# Side-chain changes in an antibody Fv against a Bacteroidota HMA domain-containing protein

The starting design was an antibody Fv, with both its heavy and light chains resting against helices and loops of an HMA domain-containing protein from Bacteroidota.

Target: MKIFKSLLVLVALVFAAQTDALSQTTSTEQAVSSIKTSSIKVKGVGCSADIKSISNNVKALKGVSNCEIEKKGAVSTFVVTFDTALVSEEDIYTAIESTGGCKNPNDRPYKVKL

Starting Fv: VH: QVQLQQSDAELVKPGASVKISCKASGYTYTRSYFHWVKQKPEQGLEWIGYISLDDGVTKYNEKFKGKATLTADKSSSTAYMQLNSLTSEDSAVYFCKMKRLNYWGQGTTLTVSS VL: DIVMTQSQKFMSTSLGNRVSVTCKASQNINFFVAWFQQKPGQSPKTLIYSASRRNSGVPDRFTGSGSGTDFTLTINNVQSEDLAEYFCQQYYALPRTFGGGTKLEIK

Structure prediction before any mutation:
């Protein structure tokens, strides 16, 4: 039964063929993607350096592959791409809010708006 | 002042189920994450998982999948953990925690006695 | 899973001394470490997050340091109320994992 329909797993083999083999199942193509992209609103972004500091701190978490600003303003928007199997949105919020301020690194001026 | 109040200690027989509650009061966050942690005597702390109060999204430590089920009631700001098929290995103190506010509940002692 | 190792399970000291509790991660976790204090019979309290940031209300004599794989909680001028067990925890990746704990005794 080479059908790839039910509970699937494994190895692809260039898979053209699929699936096969497998073994143990997991079909790479049937693996549920755990990658998520979220828009996160943040108050307190003032300096242009804030954007880089926040992005660097967020990308320092395992499983975060991208963090870029989409909109800067009184409420700025960061778009974060991450693997939900490795990191939670809560940890991303904490990384944002624990980032030091651009004028005084001991300040914590950023607040995630939910 | 934010407080996390957990349900009272439980004494139960092997094979039973128990549901432990954790009620948050004194706060107004619209999105909150409740974490659950197990502490056995003479052993360390183990992270069980979390639930988002707002949308019910859960994550589990793989070790506790099938053992623990996390639920929440947004209207009462209460998180619940059900533990199934209890054995003496489940005897422990269970804590809830709100990571973003750094608040821990007082703990709920579960004793599974044959 | 990321293993957090606290190699000293017990430490003994005198009032006023400085002690350092160490924690080693099995891989680079940048600065995503928290430290907790658990006094006998009590729930844990968060002392430090982000490796070095004190939680609100934590006395200045508690300091955290380190990054990467090696982390230290330092208690200066140890007080009698510091009798507790101290745990590190990583929140770099899921699942979250704790160190095995270090019990501090005060002579």
């Amino acid at each position: 039964m080479k059908i790839f329909k039910s509970l699937l797993v494994l190895v692809a083999l260039v898979f053209a063929a699929q699936t096969d083999a497998l073994s143990q199942t997991t079909s790479t193509e049937q693996a549920v993607s755990s990658i998520k992209t979220s828009s996160i609103k943040v108050k307190g972004v003032g300096c242009s350096a804030d954007i880089k500091s926040i992005s660097n701190n967020v990308k320092a978490l395992k499983g975060v592959s991208n963090c870029e600003i989409e909109k800067k303003g009184a409420v700025s928007t960061f778009v974060v791409t991450f693997d939900t199997a490795l990191v939670s949105e809560e940890d991303i919020y904490t990384a944002i809010e624990s980032t030091g301020g651009c004028k005084n690194p001991n300040d914590r001026p950023y607040k995630v708006k939910l | 002042q934010v407080q996390l109040q957990q349900s009272d200690a439980e004494l139960v027989k092997p094979g039973a189920s128990v549901k432990i509650s954790c009620k948050a009061s004194g706060y107004t966050y619209t999105r909150s994450y409740f974490h659950w942690v197990k502490q056995k005597p003479e052993q360390g702390l183990e992270w069980i998982g979390y639930i988002s109060l707002d949308d019910g999204v859960t994550k589990y430590n793989e070790k506790f999948k099938g053992k623990a089920t996390l639920t929440a009631d947004k209207s009462s700001s209460t998180a619940y953990m059900q533990l199934n098929s209890l054995t003496s290995e489940d005897s422990a103190v269970y804590f809830c925690k709100m990571k973003r506010l750094n608040y821990w509940g007082q703990g709920t002692t579960l004793t599974v006695s044959s | 899973d990321i293993v957090m190792t606290q190699s000293q399970k017990f430490m003994s000291t005198s009032l006023g001394n400085r002690v350092s509790v160490t924690c080693k991660a099995s891989q680079n976790i940048n600065f995503f470490v928290a430290w907790f204090q658990q006094k006998p019979g009590q729930s844990p309290k968060t002392l430090i997050y982000s490796a070095s940031r004190r939680n609100s209300g934590v006395p200045d004599r508690f300091t955290g340091s380190g990054s990467g794989t090696d982390f230290t909680l330092t208690i200066n001028n140890v007080q009698s109320e510091d009798l507790a067990e101290y745990f590190c925890q990583q929140y770099y990746a899921l699942p979250r994992t704790f160190g095995g704990g270090t019990k501090l005794e005060i002579k």

Numbering is sequential along each chain. Binder residues are marked heavy or light, and all others are the target's. The heavy chain and light CDR3 surrounded the acidic E90 and D91, while light CDR1 and CDR3 covered A60, L61, K62, L86 and V87. All structures and binding outcomes here were computed from models, not measured.

## Heavy Y33L

Heavy Y33, in CDR1, rested against E90. The predicted verdict on leucine was neutral, so tyrosine stayed. Leucine still touched E90 and added a backbone hydrogen bond to it, while the heavy K99 bond to T94 and the light R96 salt bridge to E90 disappeared. The aromatic ring seemed dispensable.

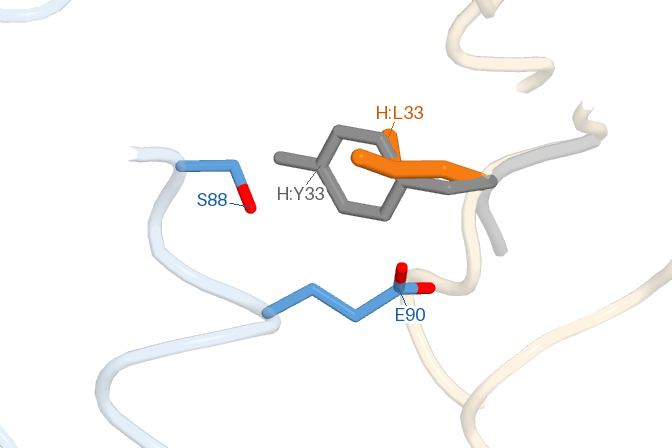
Heavy Y33L near S88 and E90, with the old binder laid onto the new pose (old side chain gray, new orange, target residues blue). Here and below, any dashes link polar atoms that lie close in one sampled model; the discussion ignores those that don't recur across predictions.

## Heavy Y33R

Next, arginine replaced the same tyrosine beside E90. This mutant was predicted to stick far worse than the best design so far, still the starting Fv. Arginine kept the E90 contact and formed a salt bridge with E89. Heavy K99 let go of T94, but that had also happened with leucine. Burying a charged group here may have cost more than the bridge repaid.

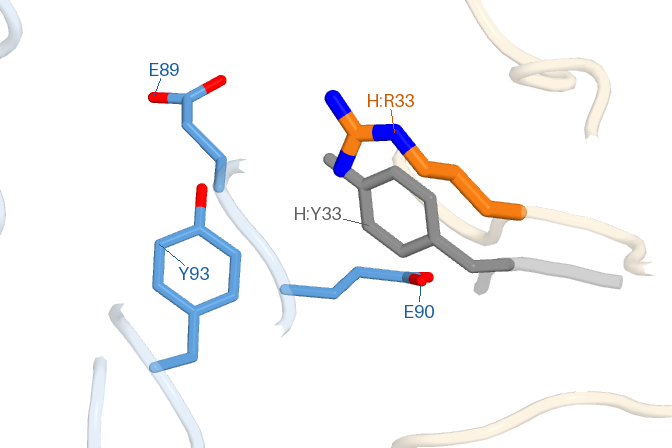
Heavy Y33R with E89, E90 and Y93.

## Light L94S

Light L94, in CDR3, nestled against L86 and V87 and made a backbone-to-backbone hydrogen bond with L86. With serine there, the complex was expected to be far less stable. Serine held no steady contact, light Y92 lost its backbone bond to K62, and heavy K59 shifted from T84 to A85. Leucine's hydrophobic bulk probably helped seat the whole loop.

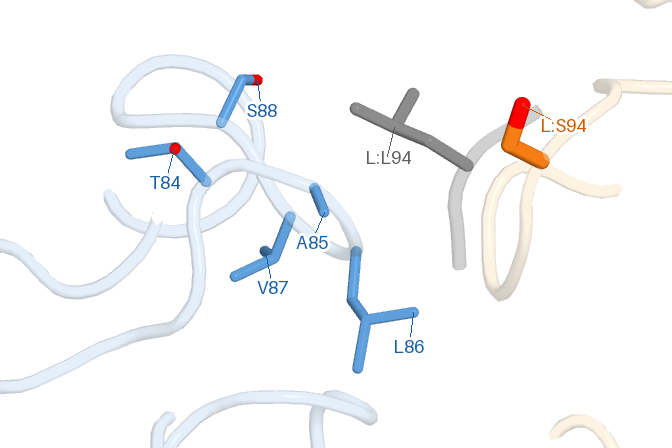
Light L94S beside the T84 to S88 stretch.

## Heavy Y33R and light L94N

This mutant put arginine at the E90 contact and asparagine at the L86 and V87 contact. The computed result was a large loss. The model could not place the binder reliably, so there were no contacts to interpret, though the result agreed with the earlier arginine and serine mutants.

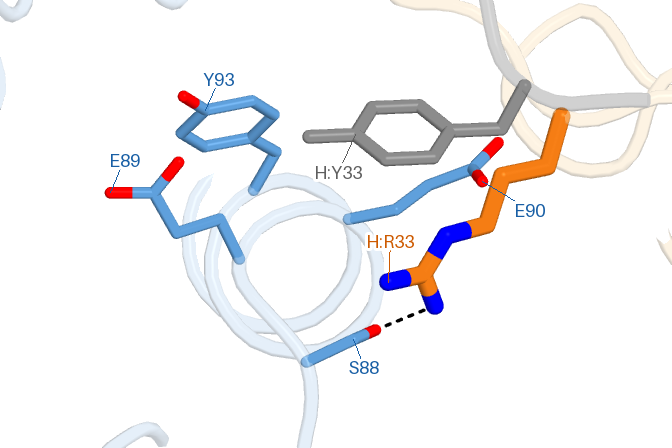
Heavy Y33R with S88, E89, E90 and Y93.

## Heavy R31K and light A93M

Heavy R31, in CDR1, hydrogen-bonded to Y93 and leaned on L114, while light A93, in CDR3, touched K62. The mutant bearing lysine and methionine was predicted to bind better, and both changes were carried forward.

Lysine traded the Y93 bond for a salt bridge with E89 and stayed on L114. Methionine remained against K62, and light R96 lost its bridge to E90. Either the new charge pair or methionine's larger nonpolar surface could have helped, but neither change was tested alone.

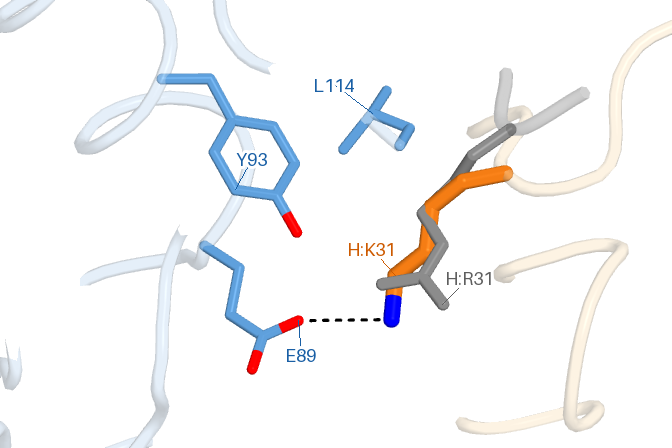
Heavy R31K with E89, Y93 and L114.

## Light F32P and light R96L

Light F32, in CDR1, covered A60 and L61. Light R96, in CDR3, now bonded to S88 and paired with D91. With proline and leucine in their places, the modelled complex was much less stable. No trustworthy pose emerged. Losing the ring, constraining the backbone or leaving D91 without this partner could each have contributed.

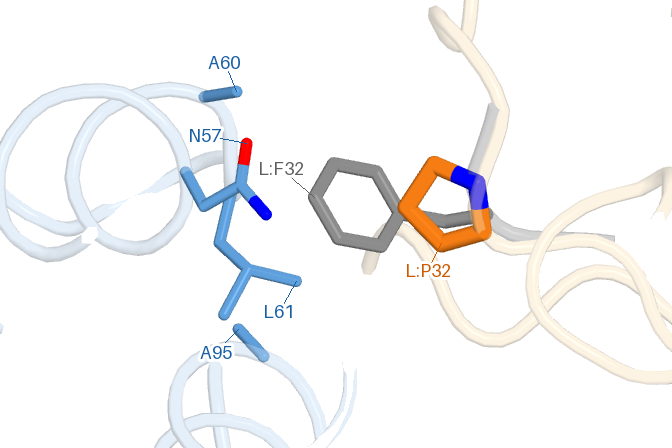
Light F32P near N57, A60 and L61, with the mutant laid onto the earlier design's pose.

## Light F32R

Here arginine alone replaced the ring over A60 and L61. The prediction was a large loss. Arginine hydrogen-bonded to the side chain and backbone of N57 and still touched L61. However, both it and light F31 were off A60, and light Y49 and light S50 lost contact with S98. New polar bonds apparently could not replace the ring's fit on a nonpolar patch.

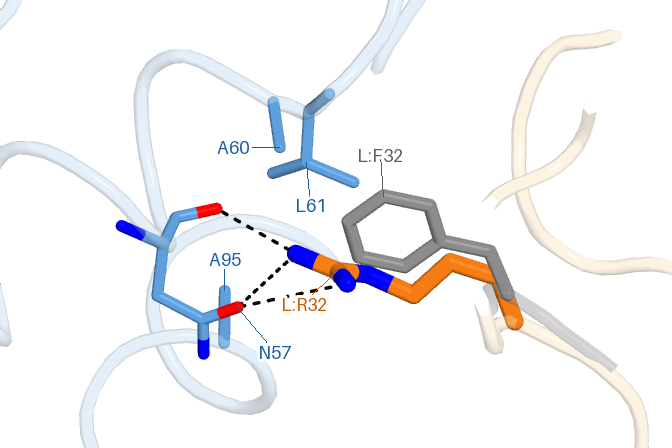
Light F32R with N57, A60, L61 and A95.

## Light L94V

Valine replaced the leucine lying against L86 and V87. This mutant was expected to bind far worse than the best design so far. Valine reached only L86, the backbone bonds to L86 and K62 vanished, and heavy K59 no longer pressed against T84. Hydrophobicity alone seemed insufficient without leucine's reach and shape.

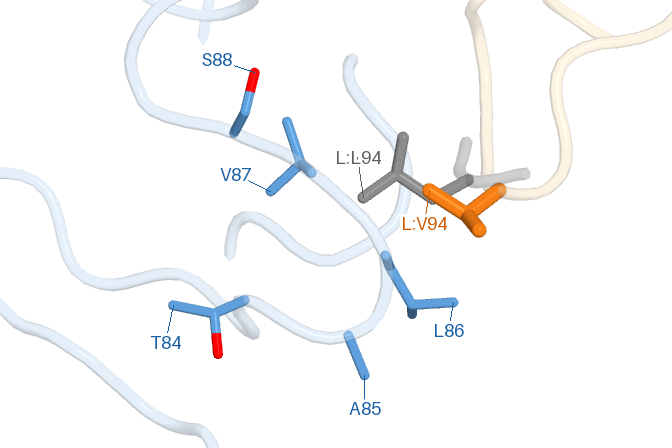
Light L94V with T84, L86 and V87.

## Light F31D and light S50V

Light F31, in CDR1, touched N57 and A60, and light S50, in CDR2, hydrogen-bonded to S98. With aspartate and valine, the complex was predicted to be about as stable as before, and neither change was kept. Aspartate made no lasting contact, while valine sat against S98. Both positions may be forgiving, although opposing effects could have cancelled.

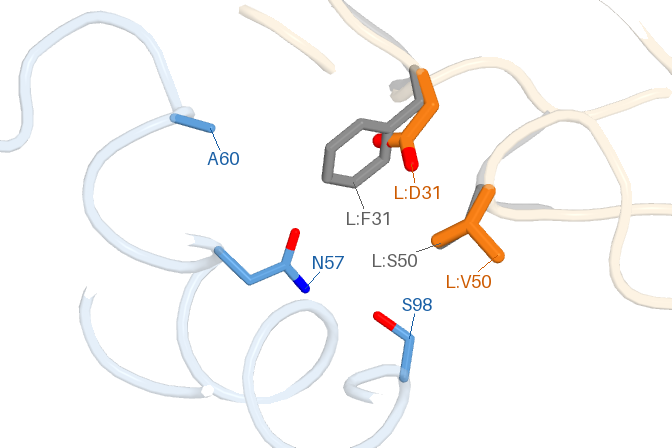
Light F31D and light S50V with N57, A60 and S98.

## Light N30S and light L94A

Light N30, in CDR1, bonded to the A60 backbone, and light L94 lay on L86 and V87. The computed verdict on serine plus alanine was a large loss. Serine had no steady partner, and alanine only grazed A85 and L86. Heavy R100 picked up Y93, but heavy K59 again slid to A85 and the K62 backbone bond broke. The resemblance to light L94S suggested that shortening the leucine was at least partly responsible.

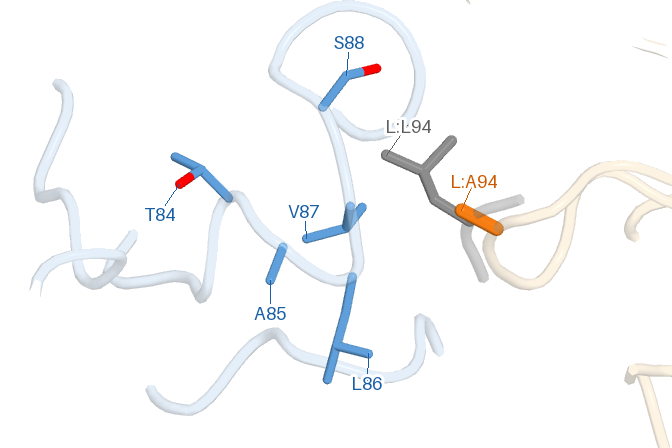
Light L94A with A85, L86 and V87.

## Heavy Y33V and heavy R100K

Heavy Y33 touched E90. Heavy R100, in CDR3, paired with E97, leaned on L114 and bonded to E90 through its backbone. The mutant bearing valine and lysine was predicted to stick far worse.

Both replacements kept the side-chain contacts, but the backbone bond to E90 went. So did the heavy K31 bridge to E89, the heavy K59 bond to the T84 backbone and the light F31 contact with A60. The fit may have shifted broadly, though neither change could be singled out.

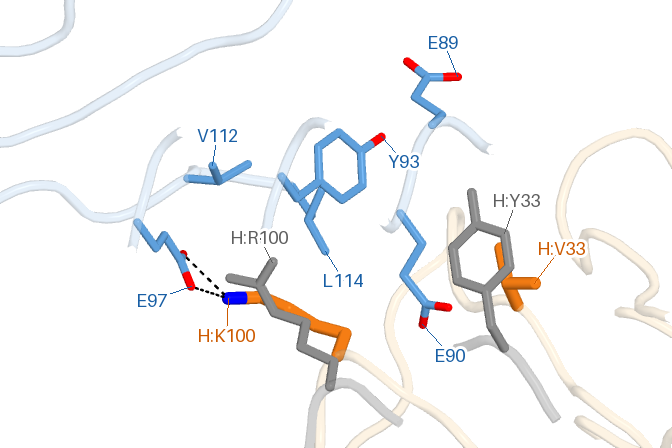
Heavy R100K and heavy Y33V with E90, E97 and L114.

## Light F32V

Valine took the place of the phenylalanine on A60 and L61. The complex was expected to be far less stable. Valine touched both residues and light Y92 gained a contact with A60, so the contacts alone did not explain the drop. The smaller side chain probably filled the space less well.

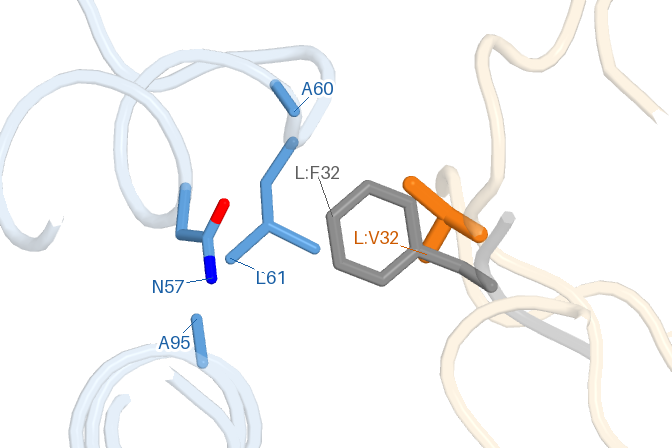
Light F32V with N57, A60, L61 and A95.

## Heavy K99H

Heavy K99, in CDR3, lay against E90, paired with D91 and bonded to T94. Histidine came out neutral in the prediction, so lysine stayed. It kept the E90 contact and hydrogen-bonded to D91, but lost T94. A polar partner for D91 seemed sufficient here, even without a salt bridge.

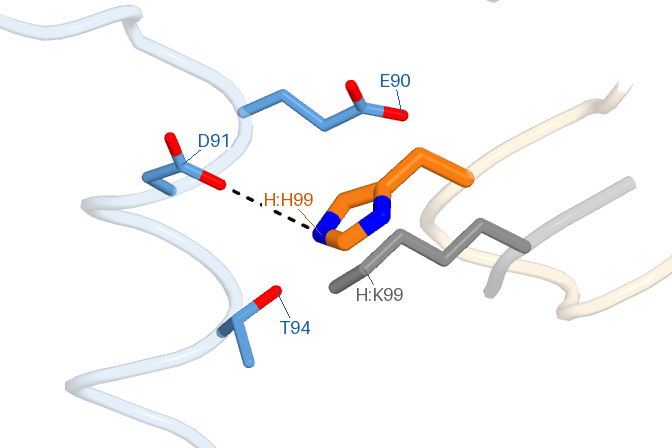
Heavy K99H with E90, D91 and T94.

## Heavy Y33R and light N30P

Arginine replaced the tyrosine on E90, and proline replaced the asparagine bonded to A60. This mutant was predicted to bind far worse. Arginine paired with E89 but sat near the like-charged K36, and heavy K31 lost its own E89 bridge. Proline only brushed A60, and the K62 backbone bond broke. Since heavy Y33R had fared badly alone, proline's share was unclear.

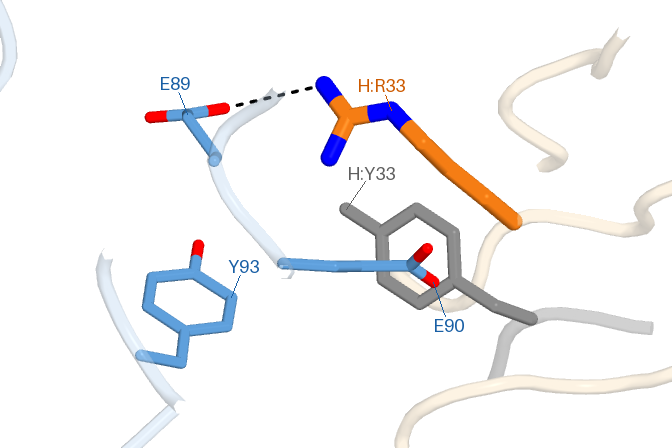
Heavy Y33R with E89, E90 and Y93.

## Light R96K

Light R96 bonded to S88 and formed a salt bridge with D91. With lysine there, the complex was expected to be more stable, and the change was kept. Lysine retained the D91 bridge and dropped the S88 bond. The contacts did not account for the gain, though a slimmer charged tip may have fitted more easily.

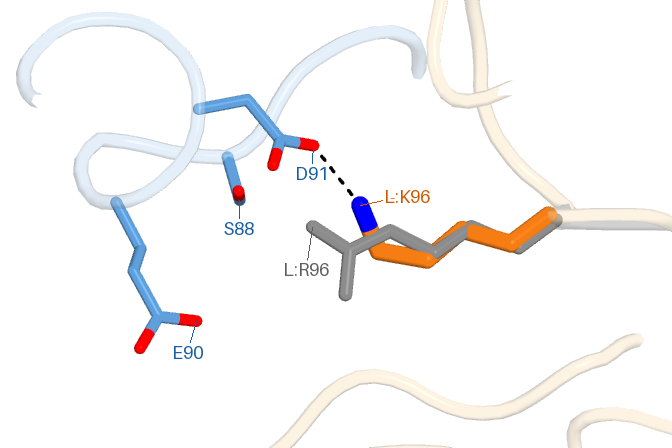
Light R96K with S88, E90 and D91.

## What the predictions favored

The best design overall carried heavy R31K, light A93M and light R96K, and was predicted to bind far better than the start. Its interface was modelled with confidence, although heavy K31 no longer showed a steady contact.

Final Fv: VH: QVQLQQSDAELVKPGASVKISCKASGYTYTKSYFHWVKQKPEQGLEWIGYISLDDGVTKYNEKFKGKATLTADKSSSTAYMQLNSLTSEDSAVYFCKMKRLNYWGQGTTLTVSS VL: DIVMTQSQKFMSTSLGNRVSVTCKASQNINFFVAWFQQKPGQSPKTLIYSASRRNSGVPDRFTGSGSGTDFTLTINNVQSEDLAEYFCQQYYMLPKTFGGGTKLEIK

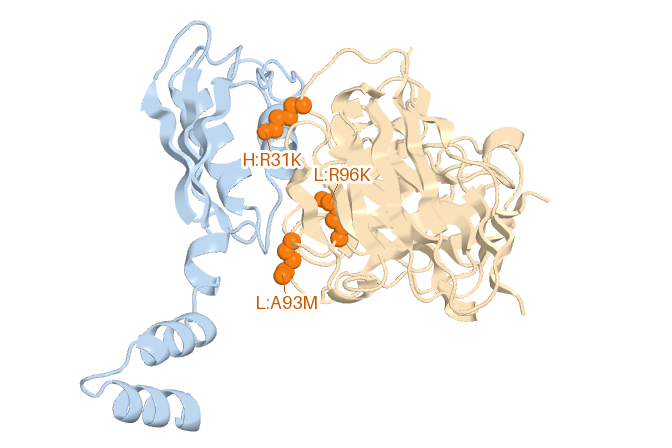
The final complex, with the target pale blue, the binder pale orange and the changed side chains as orange spheres.

The predictions favored two well-filled nonpolar contacts: phenylalanine at light 32 over A60 and L61, and leucine at light 94 against L86 and V87. Every smaller or more polar replacement tried there fared badly, including valine at each.

The acidic residues were best met by lysine at light 96 and lysine or histidine at heavy 99, both facing D91. Heavy R100 paired with E97 and was worth retaining, although it was never changed alone. Heavy K31 and light M93 were supported only as a pair.

Heavy 33 suited an uncharged tyrosine or leucine against E90. Arginine there, or at light 32, was a change to avoid: its new polar bonds came with much weaker predicted binding.